# A nanobody interface with a Clostridium helix-turn-helix regulator

The target, a helix-turn-helix transcriptional regulator from Clostridium: MFSNLKTLRIDNSISVDQMKDLLGLKTKAAYYKKESGSVKFTLHEAKKISDFFKLSIEQIFFDSHVPNKNYNTII

The starting nanobody: QVQLQESGGGLVQTGGSLRLSCKASGRTLRPIAMAWSRQAPGKQREFVASIGWILGGTYYSGSVKGRFTVSRDNAKETVYLQMNDLKPEDSAVYYCAARVHVLSGGRIVRALYWGRGTQVTVSS

The two are predicted to dock like this:
Amino acid sequence: MFSNLKTLRIDNSISVDQMKDLLGLKTKAAYYKKESGSVKFTLHEAKKISDFFKLSIEQIFFDSHVPNKNYNTII
Amino acid sequence: QVQLQESGGGLVQTGGSLRLSCKASGRTLRPIAMAWSRQAPGKQREFVASIGWILGGTYYSGSVKGRFTVSRDNAKETVYLQMNDLKPEDSAVYYCAARVHVLSGGRIVRALYWGRGTQVTVSS
């Protein structure tokens, strides 16, 4: 699961259709499988996402998530 | 920390126009949206207008729709509020707000920041 990518998409009101089209995918399901981590992104796809959000691949795809962390303590 | 600085407030006659600016500064990961709210003496703060940072979608309260226009300059990290056909009921302190993404432990989360406000006074 790419939690940072999902947060970026939802908070900016970007549709799955827009993401599918950005990556040249044929279906919404193809995009969801990649965002969920069931199917890998290619390097080309990761670069397109990085350029679109103007954030690094590391920031988008390599979060340091620790299960059960309570984010209410984040300032 | 994100700091928001409003400018462009002042005194204007009914029917006149005024343009507010709000500049964001400080370290952020990325803005999500910027908004304007206002508060008249003795009243609760109310939403005026907002604009999304990536897609540029705009939203307005019913009381200002058609008279006010929100816009942005991404390079300057500045949002503007063009206020036309001003009325005495538009008199208030106008506040800028920003929803931004920040990093915490590698996770992207949301934060909300408010400016100090700028006074707009519309005389009869």

The site centered on target Asn4, Leu8, Asp11 and Asn12, which lay in helix, together with nearby Ile14, Phe52, Phe53 and Leu55. Residues are numbered sequentially along each chain and belong to the nanobody unless labeled as the target's. All structures and effects on binding were predicted, so they are informed guesses rather than measurements.

## CDR3 and the margins of the site

Round 1 changed Arg107 to Trp and Ile108 to Tyr in CDR3, and the variant underperformed the starting design badly in silico. Arg107 had rested against target Tyr71, while Ile108 had touched target Asn4 and Leu8 and hydrogen-bonded to Asn4 through its backbone. With two bulky rings there, the model could not place the nanobody reliably.

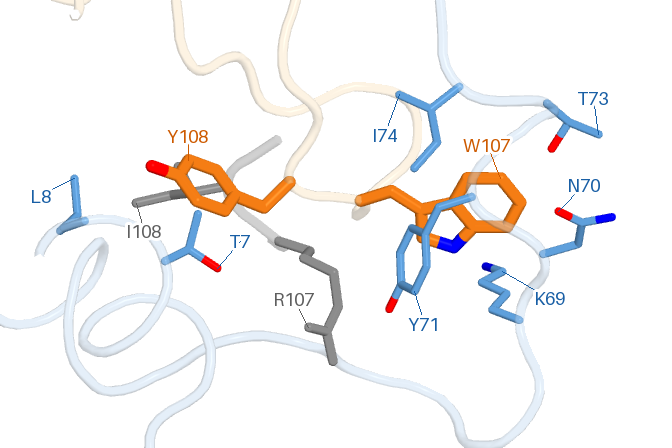
Arg107 to Trp and Ile108 to Tyr, overlaid on the earlier pose near target Leu8 and Tyr71, with old side chains gray, new ones orange and target residues blue. These views use one predicted model apiece and draw its polar contacts as dashes; only those that persist from model to model count as bonds in the text.

In round 2, Gly52 to Met and Ser104 to Ile were favored by the calculation, and the variant became the current lead. Gly52 had made no lasting contact, whereas methionine reached from CDR2 to target Asn12. Neither residue at 104 engaged the target steadily, so the added surface at 52 was the likelier, though unproven, explanation.

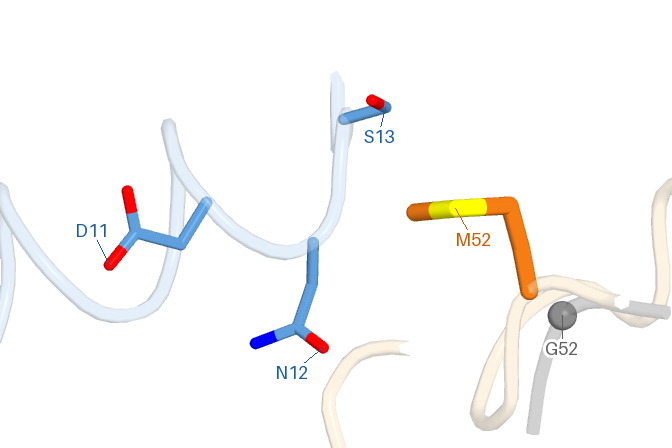
Gly52 to Met beside target Asp11, Asn12 and Ser13.

Round 3 tried Leu55 to Met and Ala111 to Gly, which were expected to reduce affinity and were dropped. Methionine met target Ile14 just as leucine had, and position 111 in CDR3 stayed clear of the target. The contacts did not explain the decline.

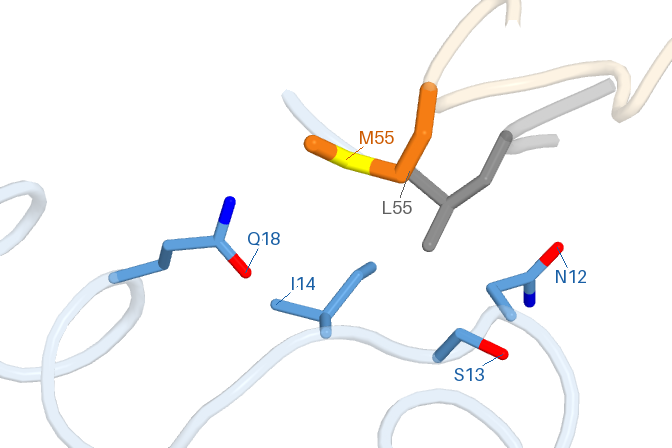
Leu55 to Met near target Ile14 and Gln18.

Pro31 to Ile and Leu112 to Glu, in round 4, outperformed the current lead in silico and were both kept. Position 31 in CDR1 only grazed target Asn12 before and after, and position 112 in CDR3 had no stable partner. Arg30, however, gained contact with target Leu55, hinting at an indirect effect on how CDR1 sat.

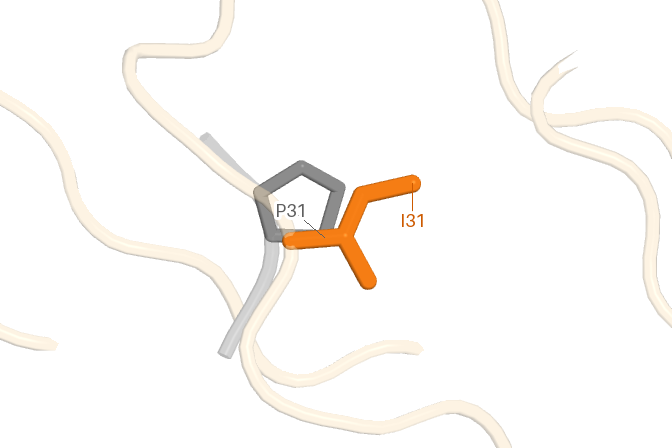
Pro31 to Ile, with no target residue close enough to draw.

## CDR2 and its neighboring loops

Round 5 introduced Leu29 to Trp and Leu55 to Phe, and the calculation strongly disfavored the pair. Tryptophan lost the hydrophobic contact that Leu29 had made with target Leu55. Phenylalanine extended beyond target Ile14 to target Gln18 and Phe52, but its neighbor Ile54 lost hold of target Ile14 and Phe52. The larger side chain seemed to have gained its contacts at a neighbor's expense.

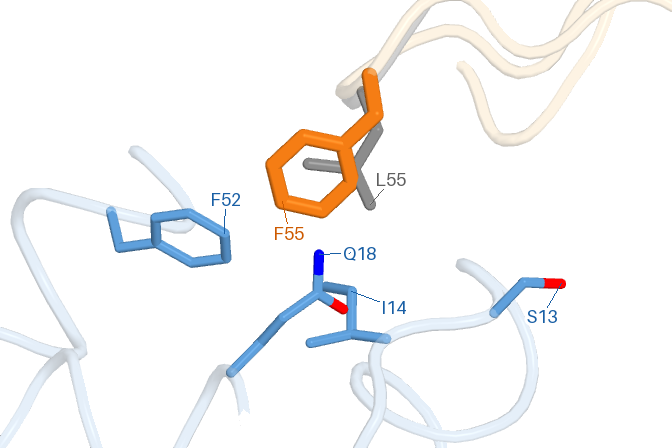
Leu55 to Phe among target Ile14, Gln18 and Phe52.

In round 6, Ile31 to Leu and Gly106 to Leu left predicted affinity essentially unchanged, and neither was adopted. Position 31 still just brushed target Asn12. Leu106 kept the backbone hydrogen bond to target Asn4 and added contacts with target Asp63, Ser64 and His65. There was evidently room for a side chain, although these largely polar partners may have offered leucine little.

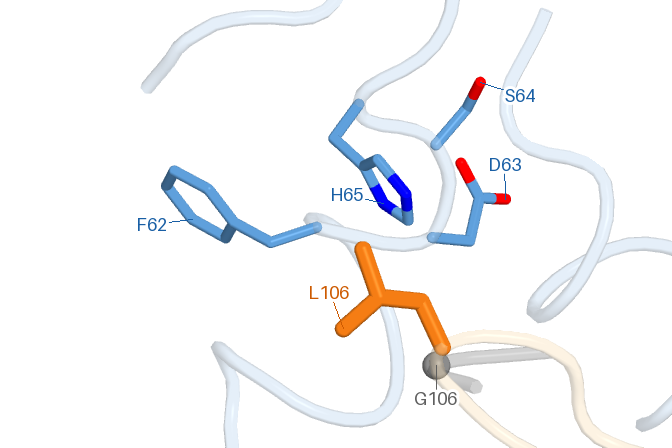
Gly106 to Leu alongside target Asp63, Ser64 and His65.

Round 7, with Leu55 to Arg and Gly105 to Ala, underperformed in silico. Arginine still touched target Ile14 and added a hydrogen bond to target Gln18, but Ile54 again lost target Ile14. In CDR3, Ala105 lacked the backbone hydrogen bond that glycine had made to target Ser64. Either loss could have outweighed the new bond.

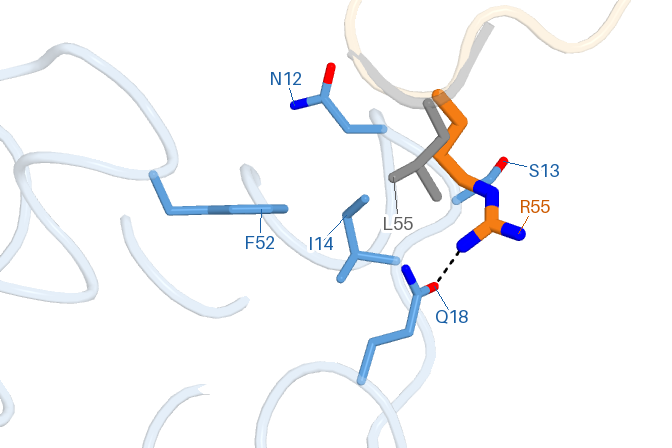
Leu55 to Arg near target Ile14, Gln18 and Phe52.

Leu29 to Ile and Ile54 to Arg followed in round 8 and were expected to reduce affinity sharply. No dependable pose emerged. Leu29 had lain against target Leu55, and Ile54 against target Asn12, Ile14, Phe52 and Phe53. Placing a charge in that mostly nonpolar patch was the more plausible cause, though it was not tested alone.

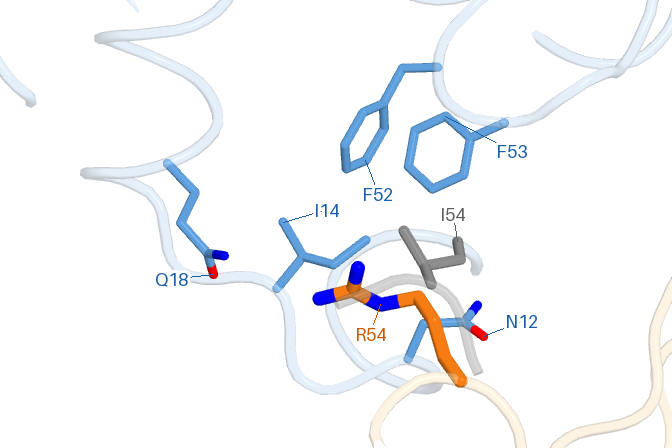
Ile54 to Arg by target Asn12, Ile14, Phe52 and Phe53.

## The CDR3 loop and contacts around target Asp11

Round 9 changed Ile104 to Asn and Gly105 to Asp, which the calculation heavily disfavored. The binding orientation became uncertain. Ile104 had only skimmed target Tyr71, but Gly105 had supplied the bond to target Ser64. Glycine permits backbone angles that other residues resist, and this loop may have needed them.

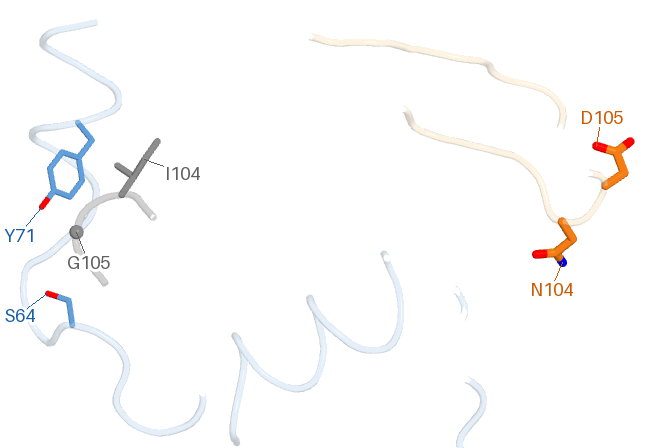
Ile104 to Asn and Gly105 to Asp, overlaid on the earlier pose near target Ser64 and Tyr71.

In round 10, Gly106 to Tyr and Ile108 to Leu underperformed the current lead in silico. Both positions retained their backbone bonds to target Asn4, Leu108 still met target Leu8, and tyrosine added target Asp63 and His65. Further contacts appeared elsewhere, so the contacts gave no clear reason for the decline. A more extensive interface was not necessarily a better one.

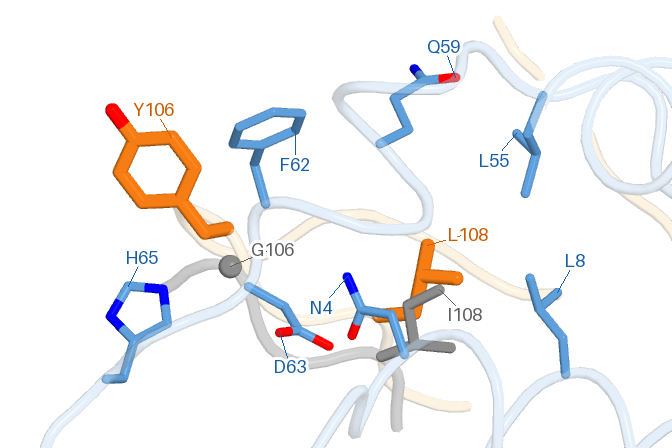
Ile108 to Leu and Gly106 to Tyr, with target Asn4, Leu8, Asp63 and His65.

Round 11 paired Ile32 to Thr with Leu55 to Phe, and a large reduction in affinity was expected. The smaller, polar threonine weakened CDR1's contact with target Asp11 to a glancing one. Phe55 reached target Phe52, while Ile54 lost target Ile14 and Phe52, exactly as in round 5. The repetition suggested that the ring displaced Ile54.

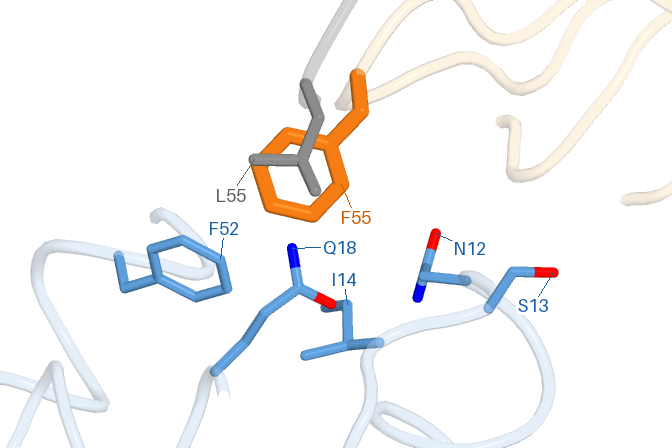
Leu55 to Phe next to target Ile14 and Phe52.

Arg107 to Ser and Ile108 to Tyr, in round 12, were strongly disfavored by the calculation. Position 107 remained marginal, and Tyr108 kept isoleucine's contacts while adding target Gln59. In CDR1, however, Leu29 lost target Leu55 and Arg30 lost target Lys54. Since both Tyr108 variants fared very poorly, the ring may have been too large to let the loops settle together.

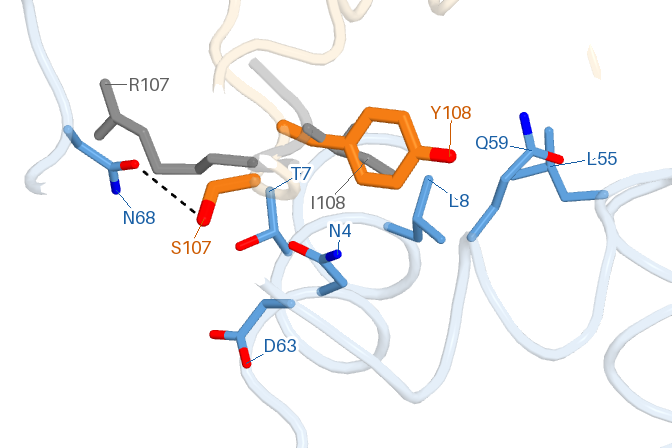
Ile108 to Tyr and Arg107 to Ser, with target Asn4, Leu8, Gln59 and Asp63.

Round 13 tested Met52 to Asn and Ile104 to Arg, which performed on a par with the current lead in silico and were not retained. Asn52 gave up target Asn12 for a faint contact with target Ser13, and Arg104 lost isoleucine's slight touch on target Tyr71. Neither residue from round 2 therefore appeared indispensable.

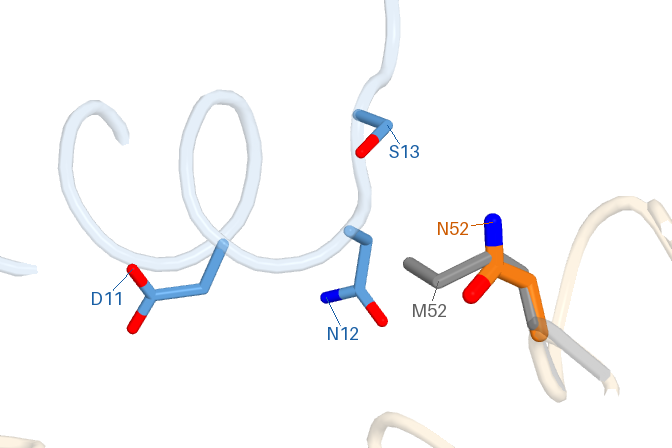
Met52 to Asn near target Asn12 and Ser13.

In round 14, Gly105 to Ile and Ile108 to Ser were expected to reduce affinity greatly. The model found no convincing arrangement of the complex. One substitution put a branched side chain at the glycine that had bonded to target Ser64, and the other removed nonpolar bulk from beside target Leu8. Either might have unseated CDR3.

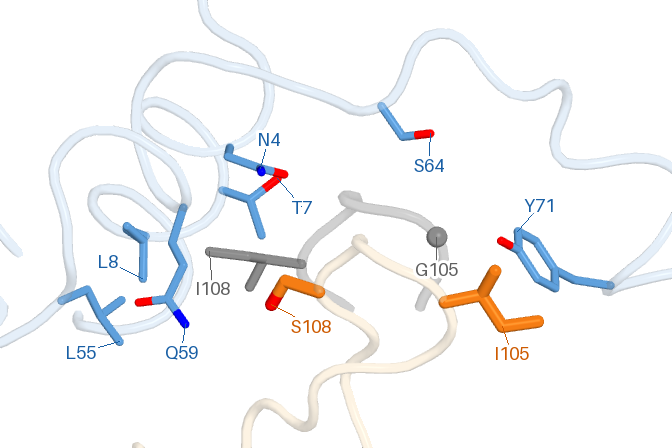
Ile108 to Ser and Gly105 to Ile, overlaid on the earlier pose with target Asn4, Leu8 and Ser64.

## Contacts at target Asp11, Lys54 and Asp63

Round 15 brought Gly106 to Lys and Arg110 to His, which were expected to enhance affinity and became part of the current lead. Lysine preserved the backbone bond to target Asn4 and lay against target Asp63, where its positive charge may have helped. His110 stayed against target Asp11, replacing arginine's salt bridge with a hydrogen bond. The gain could not be assigned to either substitution alone.

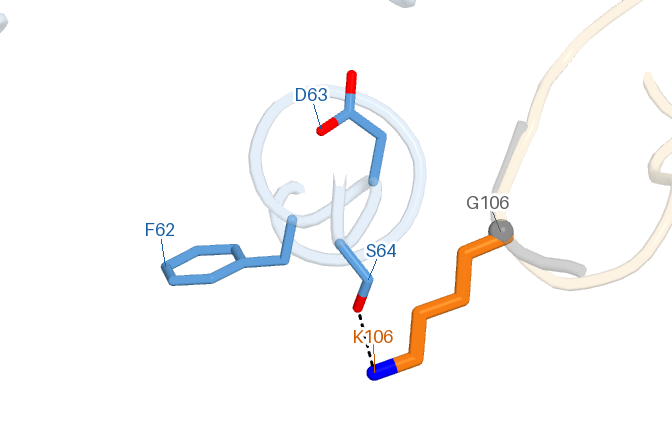
Gly106 to Lys beside target Phe62, Asp63 and Ser64.

Arg30 to Asn and Lys106 to Gly, in round 16, were disfavored by the calculation. Asparagine lost arginine's contact with target Lys54 and only brushed target Leu8, Phe53 and Leu55. Glycine kept the bond to target Asn4 but gave up target Asp63. The result was consistent with a need for reach at one or both positions.

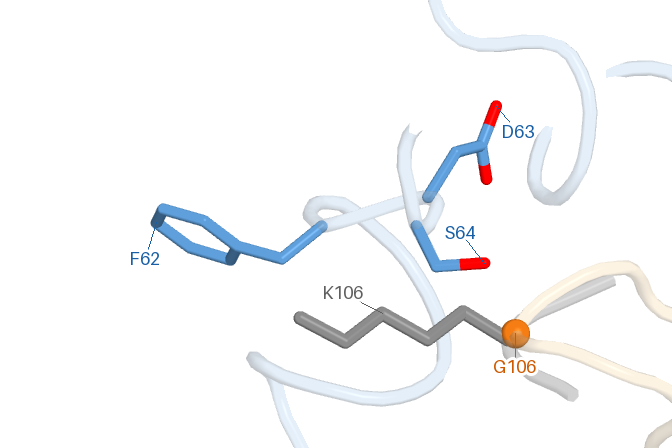
Lys106 to Gly near target Phe62, Asp63 and Ser64.

Round 17 combined Arg30 to Asn with Ile108 to Leu and underperformed by a wide margin in silico. Asn30 contacted target Leu55 instead of target Lys54, while Leu108 reproduced isoleucine's contacts with target Asn4 and Leu8. Each substitution had already appeared in a disfavored pair, casting suspicion on both, but these contacts scarcely accounted for so large a drop.

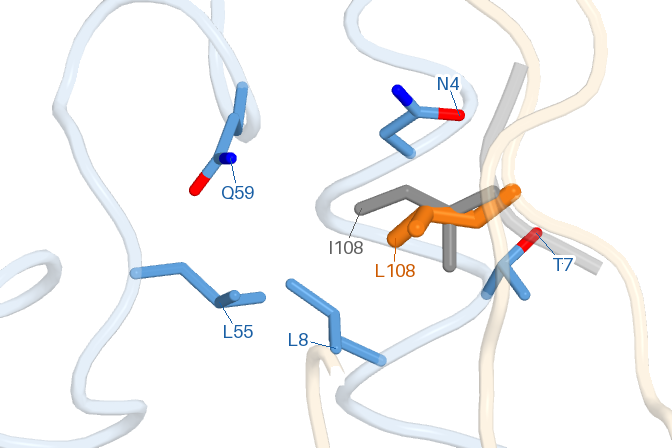
Ile108 to Leu near target Asn4, Leu8 and Leu55.

## The interface as a whole

The best design came from round 15 and carried Ile31, Met52, Ile104, Lys106, His110 and Glu112. It far outperformed the starting nanobody in silico, and its interface was predicted with confidence.

Its sequence: QVQLQESGGGLVQTGGSLRLSCKASGRTLRIIAMAWSRQAPGKQREFVASIMWILGGTYYSGSVKGRFTVSRDNAKETVYLQMNDLKPEDSAVYYCAARVHVLIGKRIVHAEYWGRGTQVTVSS

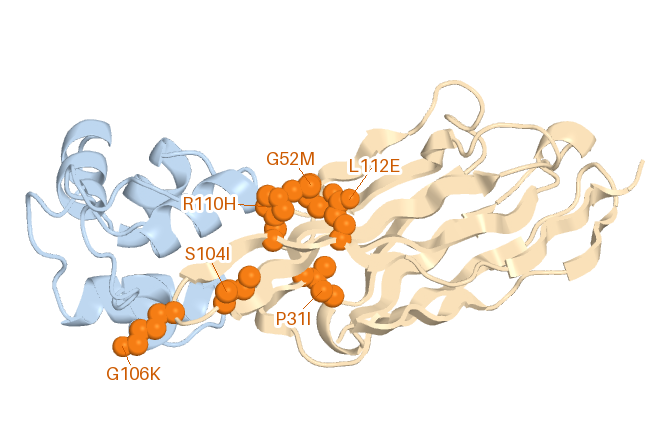
The final complex, with the target pale blue, the nanobody pale orange and side chains that differ from the start as orange spheres.

Because substitutions came in pairs, preferences at single positions remained inferences. The predictions favored medium-sized aliphatic side chains at the heart of the interface: Ile54 on the patch around target Ile14, Phe52 and Phe53, Leu55 on target Ile14, Leu29 on target Leu55, Ile32 against target Asp11 and Asn12, and Ile108 on target Leu8. Around these, they favored backbone hydrogen bonds from 106 and 108 to target Asn4, His101 and His110 at target Asp11, and glycine at 105. Long side chains suited the edges, with Arg30 by target Lys54 and Lys106 by target Asp63, while positions 31, 52 and 104 appeared more tolerant.

The calculations argued against aromatic rings at 29, 55 and 108, a charge at 54, shorter polar residues at 30, 32 and 108, and each replacement tried for Gly105. Above all, they disfavored new contacts that came at the cost of the existing hydrophobic fit.